The target is a cold-shock protein from an unclassified Methylocystis.

Target sequence: MQLGTIKYYSPERGFGFVRPDSGGASVFFHSDVLQHARIEGVTPGLKVYFETAADLRRGTEWVEKVKPGGAPIASKGTTP

Starting nanobody (VHH), numbered sequentially along the chain: QVQLVESGGRLVQTGGSLRLSCAASGDIDDIIRIGWFRQAPGKEREFVAAIFLILDDTYYADSVAGRFTISRDNAKNTVALQMNSLKPEDTAIYYCAAADPDNRRGEYAYWGQGTQVTVSS

A model of the two together, with the target as the first chain:
């Protein structure tokens, strides 16, 4: 999974965009990925880990999976 | 419902430039992304470029990155594809397509009829 930042989320419209922290274009997500991961309180600036899937023939790329974000993986925040 | 009309396709020589336009009408406030696709004879349709309308982000296929630029003109409800350094391999029918958020993958639900681009050697 890669780390990203929520750039837009509309609970009313049921979708948003996450931008990879490594750079590049934002990636579409449907609200279902948040519900499946049980992530609540999503606002711009929230960090998440995510995986993408793509179908180049249909020209689509989307978030397939998301996990709650936190400190970057390189963080030493191991305190119990 | 959304209607899309492409224009600007024509014959150009290798190394030339061409600008395509996609005019959108109808329920366009629901559209989250507009993309360009192309299909050469005997080949599958392939992605070319997209613009994300809420964030104004752009994305390009590797085969056209650095040569093509997608942009929009909100005053005219149009999206353009500027194509530079054209090659014979760019010869295709070019389609614009629009995505709405109702699809869980953000898939393109609306398609234009296409405009022919021919790049001569």
């Amino acid at each position: 999974m890669q780390l990203g930042t929520i750039k837009y989320y509309s609970p009313e419209r049921g979708f948003g965009f996450v931008r990879p922290d490594s750079g590049g274009a934002s990636v579409f997500f449907h609200s279902d990925v948040l519900q499946h991961a049980r992530i609540e309180g999503v606002t711009p600036g929230l960090k998440v880990y995510f995986e993408t899937a793509a179908d180049l023939r249909r020209g689509t790329e989307w978030v397939e999976k998301v996990k709650p974000g936190g400190a970057p993986i390189a963080s030493k925040g191991t305190t119990p | 419902q959304v209607q899309l009309v492409e224009s600007g396709g024509r014959l150009v020589q290798t190394g030339g430039s061409l600008r395509l336009s996609c005019a959108a009408s109808g329920d366009i406030d629901d559209i989250i992304r507009i993309g360009w696709f192309r299909q050469a004879p005997g080949k599958e349709r392939e992605f070319v470029a997209a613009i994300f309308l809420i964030l104004d982000d752009t994305y390009y296929a590797d085969s056209v990155a650095g040569r093509f630029t997608i942009s929009r003109d909100n005053a005219k409800n149009t999206v353009a594809l500027q194509m530079n350094s054209l090659k014979p391999e760019d010869t295709a029918i070019y389609y614009c397509a629009a995505a709405d958020p109702d699809n869980r993958r953000g898939e393109y639900a609306y398609w234009g009829q296409g405009t022919q681009v021919t790049v001569s050697s």

Every structure here is modelled, and every statement about binding is a prediction drawn from those models, not a measurement.

## Variant 1: positions 55 and 106

The binder changes leucine 55 to isoleucine in CDR2 and glycine 106 to leucine in CDR3. Leu55 rests against the target's Lys7 and Phe17, while Gly106 hardly reaches its Phe28.

This variant is expected to be a stronger binder and becomes the working design. Ile55 keeps the same partners, and both Leu106 and the binder's Phe52 now meet target Phe28. Covering that aromatic ring plausibly helps, although the two replacements cannot be judged separately.

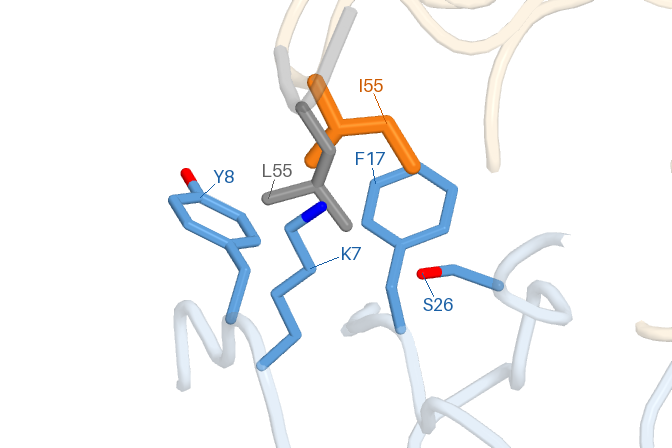
Leucine 55 to isoleucine, with the old side chain gray, the new one orange, and target Lys7, Tyr8, Phe17 and Ser26 blue. The close-ups each come from a single predicted structure, whose polar contacts are dashed; some don't hold up in repeat predictions, and the text doesn't count them.

## Variant 2: position 108

The only replacement is tyrosine 108 to proline in CDR3, removing a ring that lies against target Thr60.

A stronger binder is expected, so the proline carries forward. Pro108 only grazes target Arg58, but the binder's Arg104 and Leu106 gain contact with target His30 and Thr60, respectively. The benefit may be indirect, with the rigid proline positioning the rest of the loop.

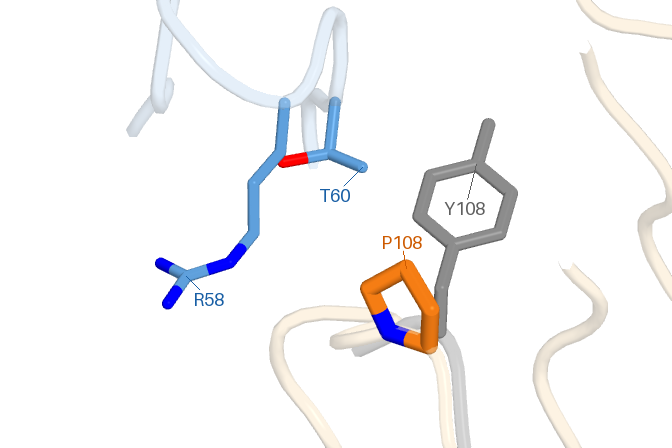
Tyrosine 108 to proline, near target Arg58 and Thr60.

## Variant 3: positions 32 and 59

Isoleucine 32 to valine in CDR1 accompanies tyrosine 59 to asparagine in CDR2. Ile32 touches target Phe15 and Phe28; Tyr59 touches target Ala25 and hydrogen-bonds to the Ser26 backbone.

The pair is expected to strengthen binding and joins the working design. Though smaller, Val32 reaches target Phe17 as well as Phe15 and Phe28, while Asn59 bonds to the backbone of target Gly59. A better fit among the rings, the new bond, or both may be responsible.

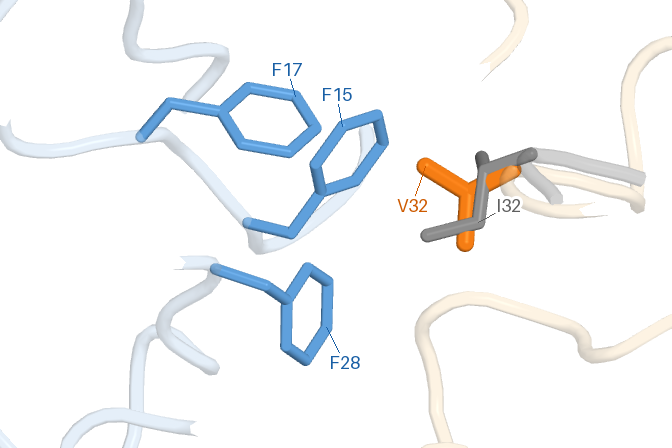
Isoleucine 32 to valine, beside target Phe15, Phe17 and Phe28.

## Variant 4: positions 52, 59 and 101

This variant combines phenylalanine 52 to tyrosine and asparagine 59 to tyrosine in CDR2 with proline 101 to glycine in CDR3. On the target, Phe52 contacts Phe17 and Phe28, Asn59 bonds to Gly59, and Pro101 contacts Phe15 and Phe28.

It is expected to be a weaker binder and is dropped. Tyr52 loses target Phe28, Tyr59 returns to its earlier partners, and Gly101 only skims the surface. Thinner coverage of the aromatic patch is a likely cause.

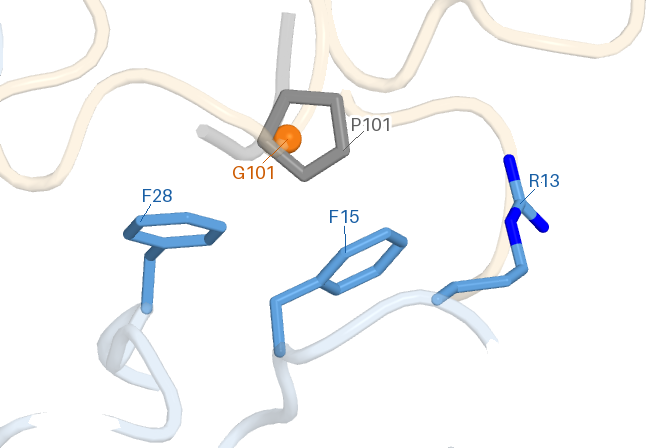
Proline 101 to glycine, with target Arg13, Phe15 and Phe28.

## Variant 5: positions 104 and 105

In CDR3, arginine 104 to tyrosine is paired with arginine 105 to leucine. The arginines lie against target His30 and Trp62, respectively.

The expected result is a much weaker binder, so the working design stands. Both new side chains keep those partners, leaving the contacts unable to explain the drop. Positive charge may matter here, since the target's acidic Asp32 and Glu64 are nearby.

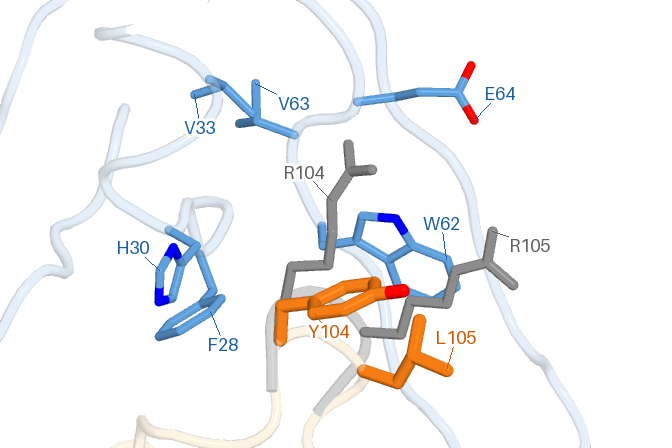
Arginine 104 to tyrosine and arginine 105 to leucine, near target His30, Trp62 and Glu64.

## Variant 6: positions 106 and 107

Further along CDR3 come leucine 106 to valine and glutamate 107 to aspartate. Leu106 spans target Phe28 and Thr60, and Glu107 forms a salt bridge with target Arg58.

Binding is expected to be much weaker, and neither is kept. Val106 loses Thr60, Asp107 scarcely reaches Arg58, and the binder's Arg104 leaves target His30. The replacements preserve chemical character but shorten the side chains, suggesting that reach matters.

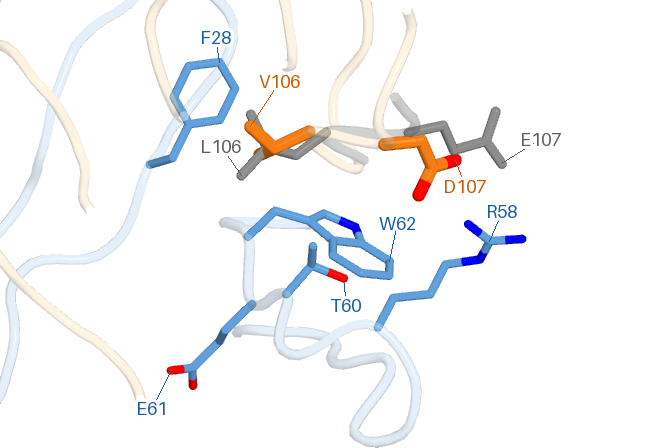
Leucine 106 to valine and glutamate 107 to aspartate, with target Phe28, Arg58 and Thr60.

## Variant 7: positions 32, 101 and 104

The replacements are valine 32 to leucine, proline 101 to methionine and arginine 104 to tyrosine. Val32 and Pro101 sit on the target's phenylalanine patch, and Arg104 on its His30.

This combination is expected to bind much more weakly and is discarded. Leu32 misses target Phe17, Met101 trades target Phe28 for Arg13, and Tyr104 stays on His30. The binder's Asn59 also loses its hydrogen bond. Poorer fit at 32 and lost charge at 104 could both contribute.

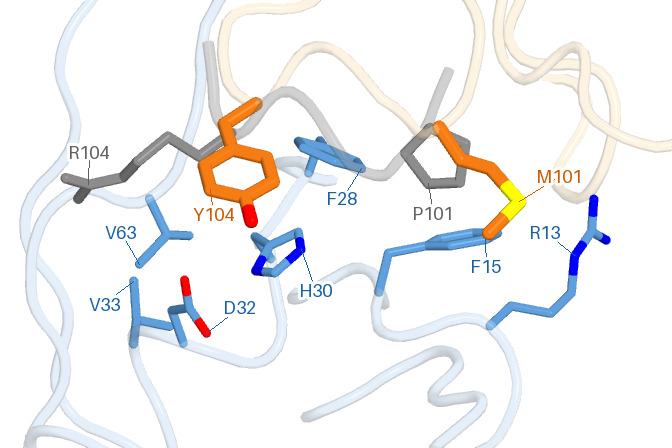
Arginine 104 to tyrosine and proline 101 to methionine, near target Arg13, Phe15, Phe28 and His30.

## Variant 8: positions 52 and 106

Phenylalanine 52 to tryptophan comes with leucine 106 to glycine. Both old residues touch target Phe28, with Phe52 also on its Phe17 and Leu106 on its Thr60.

A weaker binder is expected, and the working design is unchanged. Trp52 retains both aromatic partners, but Gly106 has no side chain to pack with. The binder's Glu107 also approaches the like-charged target Asp55. Lost packing and repulsion are both plausible costs.

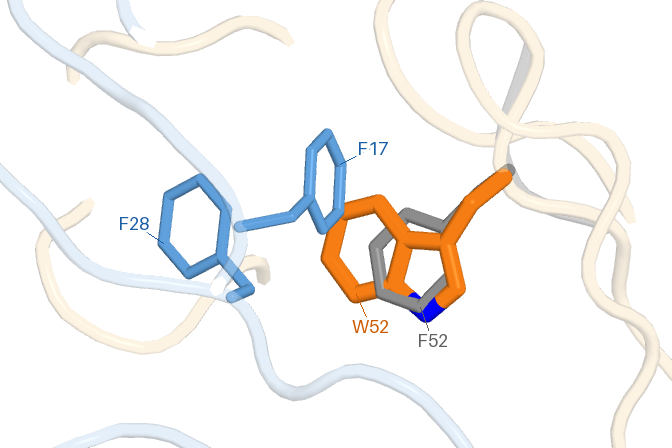
Phenylalanine 52 to tryptophan, beside target Phe17 and Phe28.

## Variant 9: positions 59 and 102

Here asparagine 59 to leucine joins aspartate 102 to serine. Asn59 bonds to the backbone of target Gly59, while Asp102 in CDR3 only brushes target His30.

The variant is set aside as an expected much weaker binder. Leucine's side chain cannot form the hydrogen bond, Ser102 remains peripheral, and the binder's Phe52 loses target Phe28. The missing bond is a plausible cause, though Asp102 might also support its own loop.

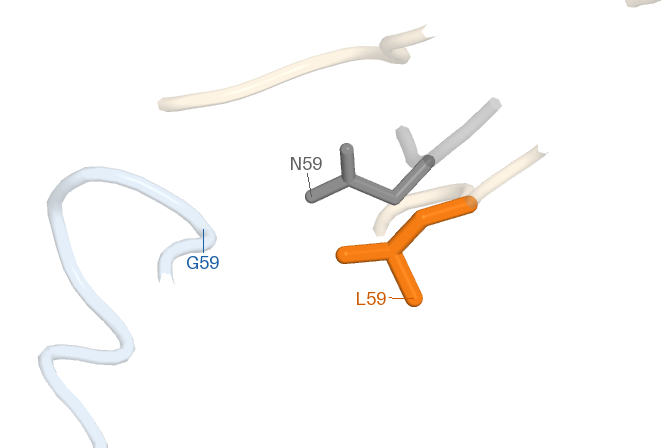
Asparagine 59 to leucine, next to target Gly59.

## Variant 10: positions 31, 104 and 105

Isoleucine 31 to tyrosine in CDR1 is combined with arginine 104 to methionine and arginine 105 to methionine. Ile31 grazes target Arg13, and the arginines lean on target His30 and Trp62.

Much weaker binding is expected, so none carries forward. Tyr31 finds no steady partner, and the binder's Pro101 and Leu106 lose target Phe28 and Thr60, respectively. The methionines keep the arginines' partners, again suggesting that packing without charge is not enough.

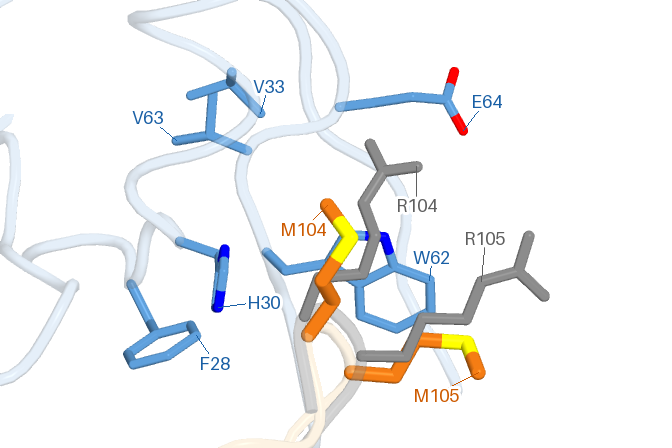
Arginines 104 and 105 to methionine, near target His30, Trp62 and Glu64.

## Variant 11: positions 32 and 108

This variant carries valine 32 to isoleucine and proline 108 to threonine. Val32 contacts target Phe15, Phe17 and Phe28, whereas Pro108 lies at the edge of target Arg58.

It is expected to be a much weaker binder and is not kept. Thr108 gains a hydrogen bond to the Arg58 backbone, but Ile32 loses Phe17, and the binder's Phe47 and Phe52 lose Arg58 and Phe28, respectively. The new contacts apparently fail to repay the disturbed packing.

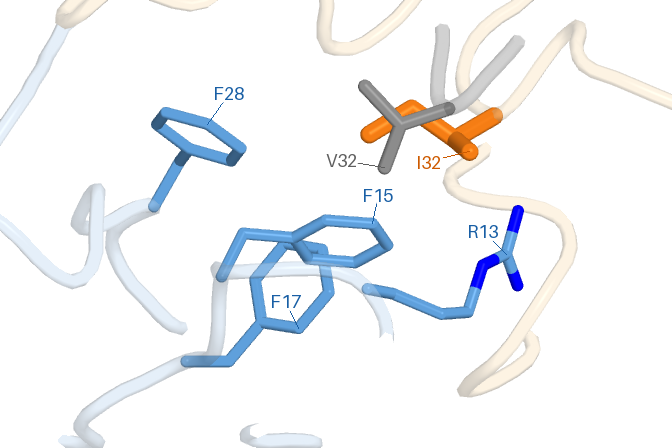
Valine 32 to isoleucine, with target Arg13, Phe15, Phe17 and Phe28.

## Variant 12: positions 55 and 107

Isoleucine 55 to valine accompanies glutamate 107 to methionine. Ile55 touches target Lys7 and Phe17, and Glu107 pairs with the charge of target Arg58.

The expectation is a weaker binder, leaving the working design as it is. Val55 no longer reaches Lys7, and Met107 lies against Arg58 without a salt bridge. Either loss could account for the result.

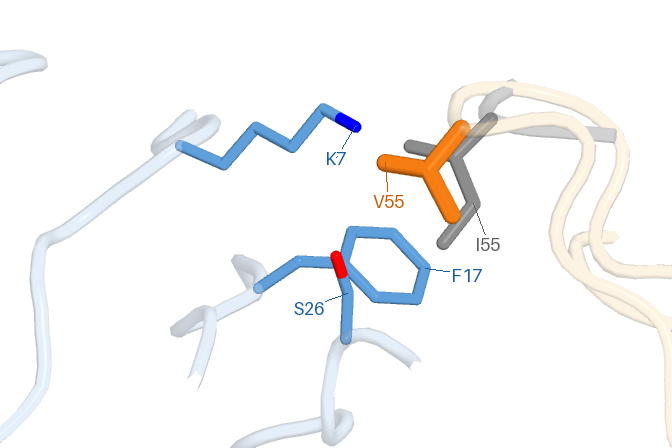
Isoleucine 55 to valine, near target Lys7, Phe17 and Ser26.

## Variant 13: positions 54 and 106

The replacements are isoleucine 54 to threonine in CDR2 and leucine 106 to methionine. Ile54 rests on target Tyr8 and Phe15, and Leu106 on target Phe28 and Thr60.

Together they are expected to weaken binding, and both are dropped. Thr54 keeps Tyr8 but exchanges Phe15 for target Phe17, while Met106 retains leucine's partners. Polar threonine may suit the aromatic surface less well, or flexible methionine may cost more to hold still.

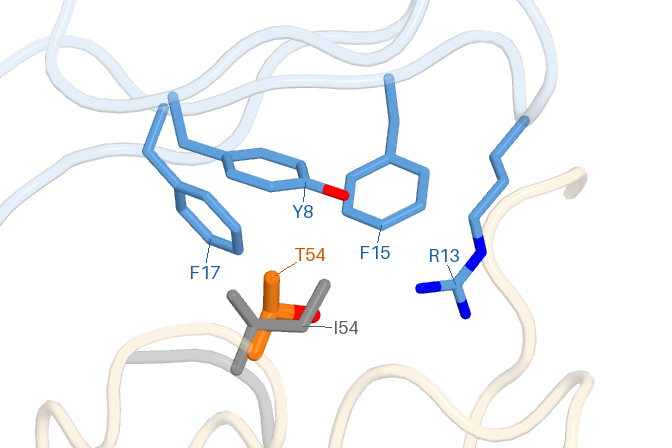
Isoleucine 54 to threonine, among target Tyr8, Arg13, Phe15 and Phe17.

## Variant 14: positions 32, 101 and 103

Valine 32 to tryptophan comes with proline 101 to isoleucine and asparagine 103 to serine. Val32 and Pro101 cover the target's phenylalanine patch, while Asn103 in CDR3 just skirts its Phe28.

This is expected to give a much weaker binder and goes no further. Trp32 trades target Phe17 for His30, Ile101 packs only against target Arg13, and Ser103 stays marginal. CDR2 also loses contacts at 55, 57 and 59, perhaps because the added bulk shifts the binder.

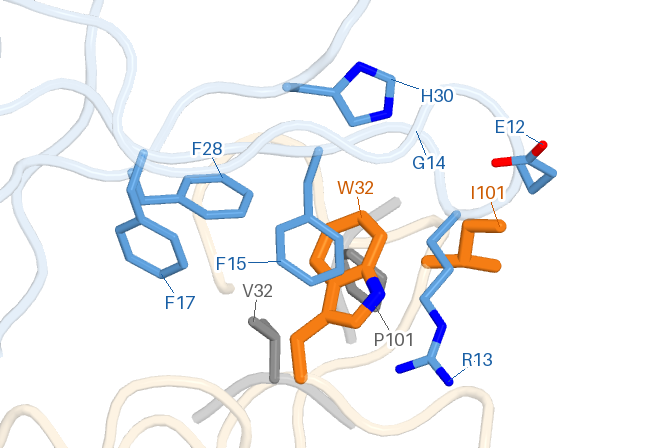
Valine 32 to tryptophan and proline 101 to isoleucine, with target Arg13, Phe15, Phe17, Phe28 and His30.

## Variant 15: positions 29, 57 and 101

Each CDR receives a replacement: aspartate 29 to glutamate, aspartate 57 to glutamate and proline 101 to histidine. Asp29 bonds through its backbone to target Arg13, Asp57 bonds to the backbone of target Ser26, and Pro101 touches target Phe15 and Phe28.

Expected to be a stronger binder, this variant becomes the working design. Glu29 keeps its backbone bond. The longer Glu57 forms a salt bridge with target Lys7 and engages Ser26 more fully. His101 gives up Phe28 but keeps Phe15, lies against Arg13 and bonds to its backbone. The added polar contacts probably help, though no replacement is tested alone.

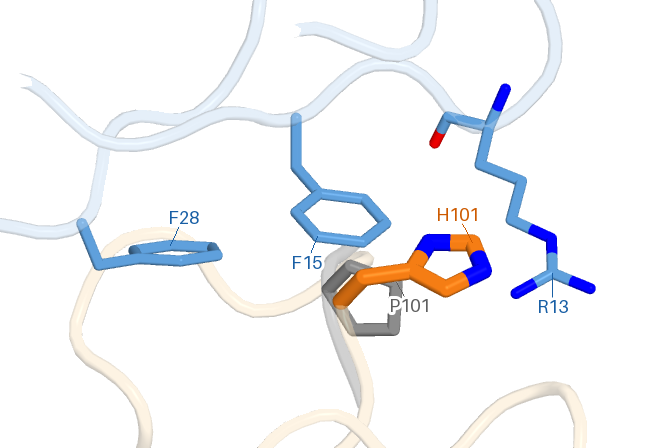
Proline 101 to histidine, beside target Arg13, Phe15 and Phe28.

## Variant 16: positions 55 and 57

Within CDR2, isoleucine 55 to valine is paired with glutamate 57 to aspartate. Ile55 touches target Lys7 and Phe17, and Glu57 engages target Lys7 and Ser26.

Weaker binding is expected, so both old residues stay. Val55 keeps both partners this time. Asp57 still bonds to Ser26 but lacks the salt bridge, and the binder's Val32 loses target Phe17. This fits the idea that glutamate's extra reach is useful.

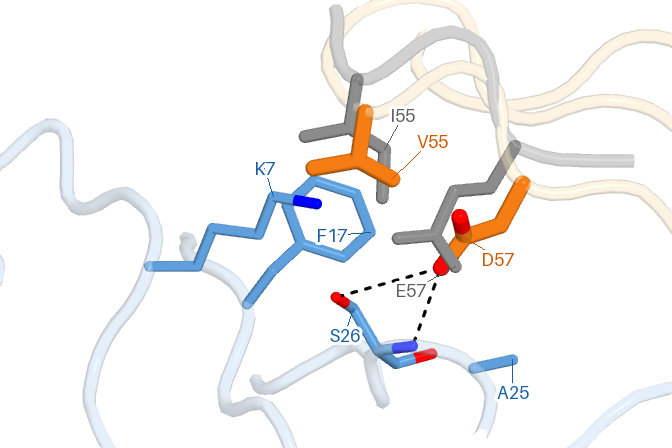
Glutamate 57 to aspartate and isoleucine 55 to valine, near target Lys7, Phe17, Ala25 and Ser26.

## Variant 17: positions 103 and 105

In CDR3, asparagine 103 to isoleucine joins arginine 105 to tyrosine. Asn103 has only glancing contact with target Phe28, while Arg105 lies on target Trp62.

The variant is expected to bind much more weakly and is discarded. Ile103 grazes target His30 and Tyr105 keeps Trp62, but the binder's Val32, Glu57 and His101 all lose contacts. Arginine's attraction to the tryptophan ring, a cation–π interaction, may be hard to replace.

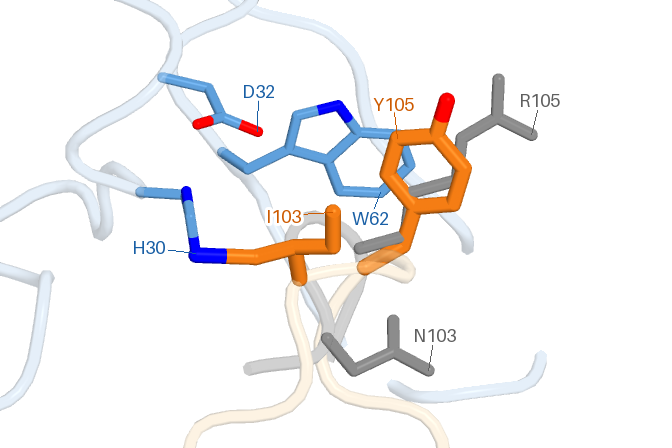
Arginine 105 to tyrosine and asparagine 103 to isoleucine, with target His30, Asp32 and Trp62.

## Variant 18: position 52

Phenylalanine 52 to tryptophan now appears alone. The old ring sits against target Phe17 and Phe28.

A much weaker binder is expected, and phenylalanine stays. Trp52 touches the same rings, but the binder's Val32 loses both. The larger side chain probably keeps its neighbour from settling onto the shared patch.

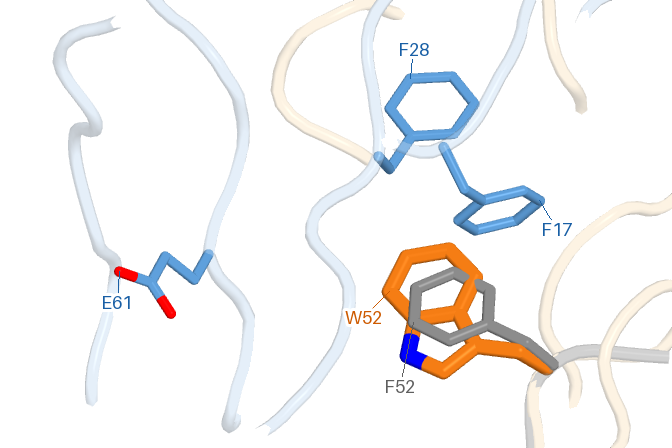
Phenylalanine 52 to tryptophan, against target Phe17 and Phe28.

## What the predictions favor

The best design is variant 15, which includes the replacements from variants 1, 2 and 3 and is expected to be a much stronger binder than the starting nanobody. Its interface is confidently predicted.

Final sequence: QVQLVESGGRLVQTGGSLRLSCAASGDIEDIVRIGWFRQAPGKEREFVAAIFLIIDETNYADSVAGRFTISRDNAKNTVALQMNSLKPEDTAIYYCAAADHDNRRLEPAYWGQGTQVTVSS

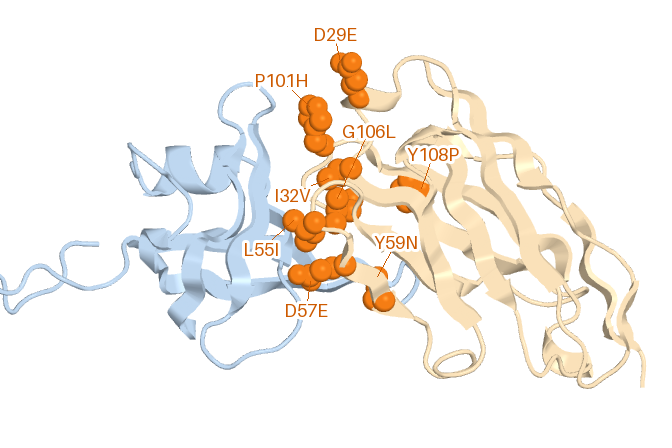
The final complex, with the target pale blue, the binder pale orange and the side chains that differ from the start as orange spheres.

The predictions favor closely fitted hydrophobic side chains over the target's Tyr8, Phe15, Phe17 and Phe28. The binder supplies a small valine at 32, phenylalanine at 52, isoleucines at 54 and 55, and leucine at 106. Proline at 108 seems to help by shaping CDR3.

Around this core, they favor polar residues that reach specific target partners: Glu57 for Lys7 and Ser26, Asn59 for the Gly59 backbone, His101 for the Arg13 backbone, and Glu107 for Arg58. They also favor both CDR3 arginines, with Arg104 lying on target His30 and forming salt bridges with its Asp32 and Glu64, and Arg105 lying on target Trp62.

The clearest thing to avoid is tryptophan at binder position 52. The other warnings come from combined replacements and are less certain: the predictions disfavor larger residues at 32, uncharged residues at 104 and 105, loss of asparagine at 59, and shorter side chains at 54, 55, 57, 106 and 107.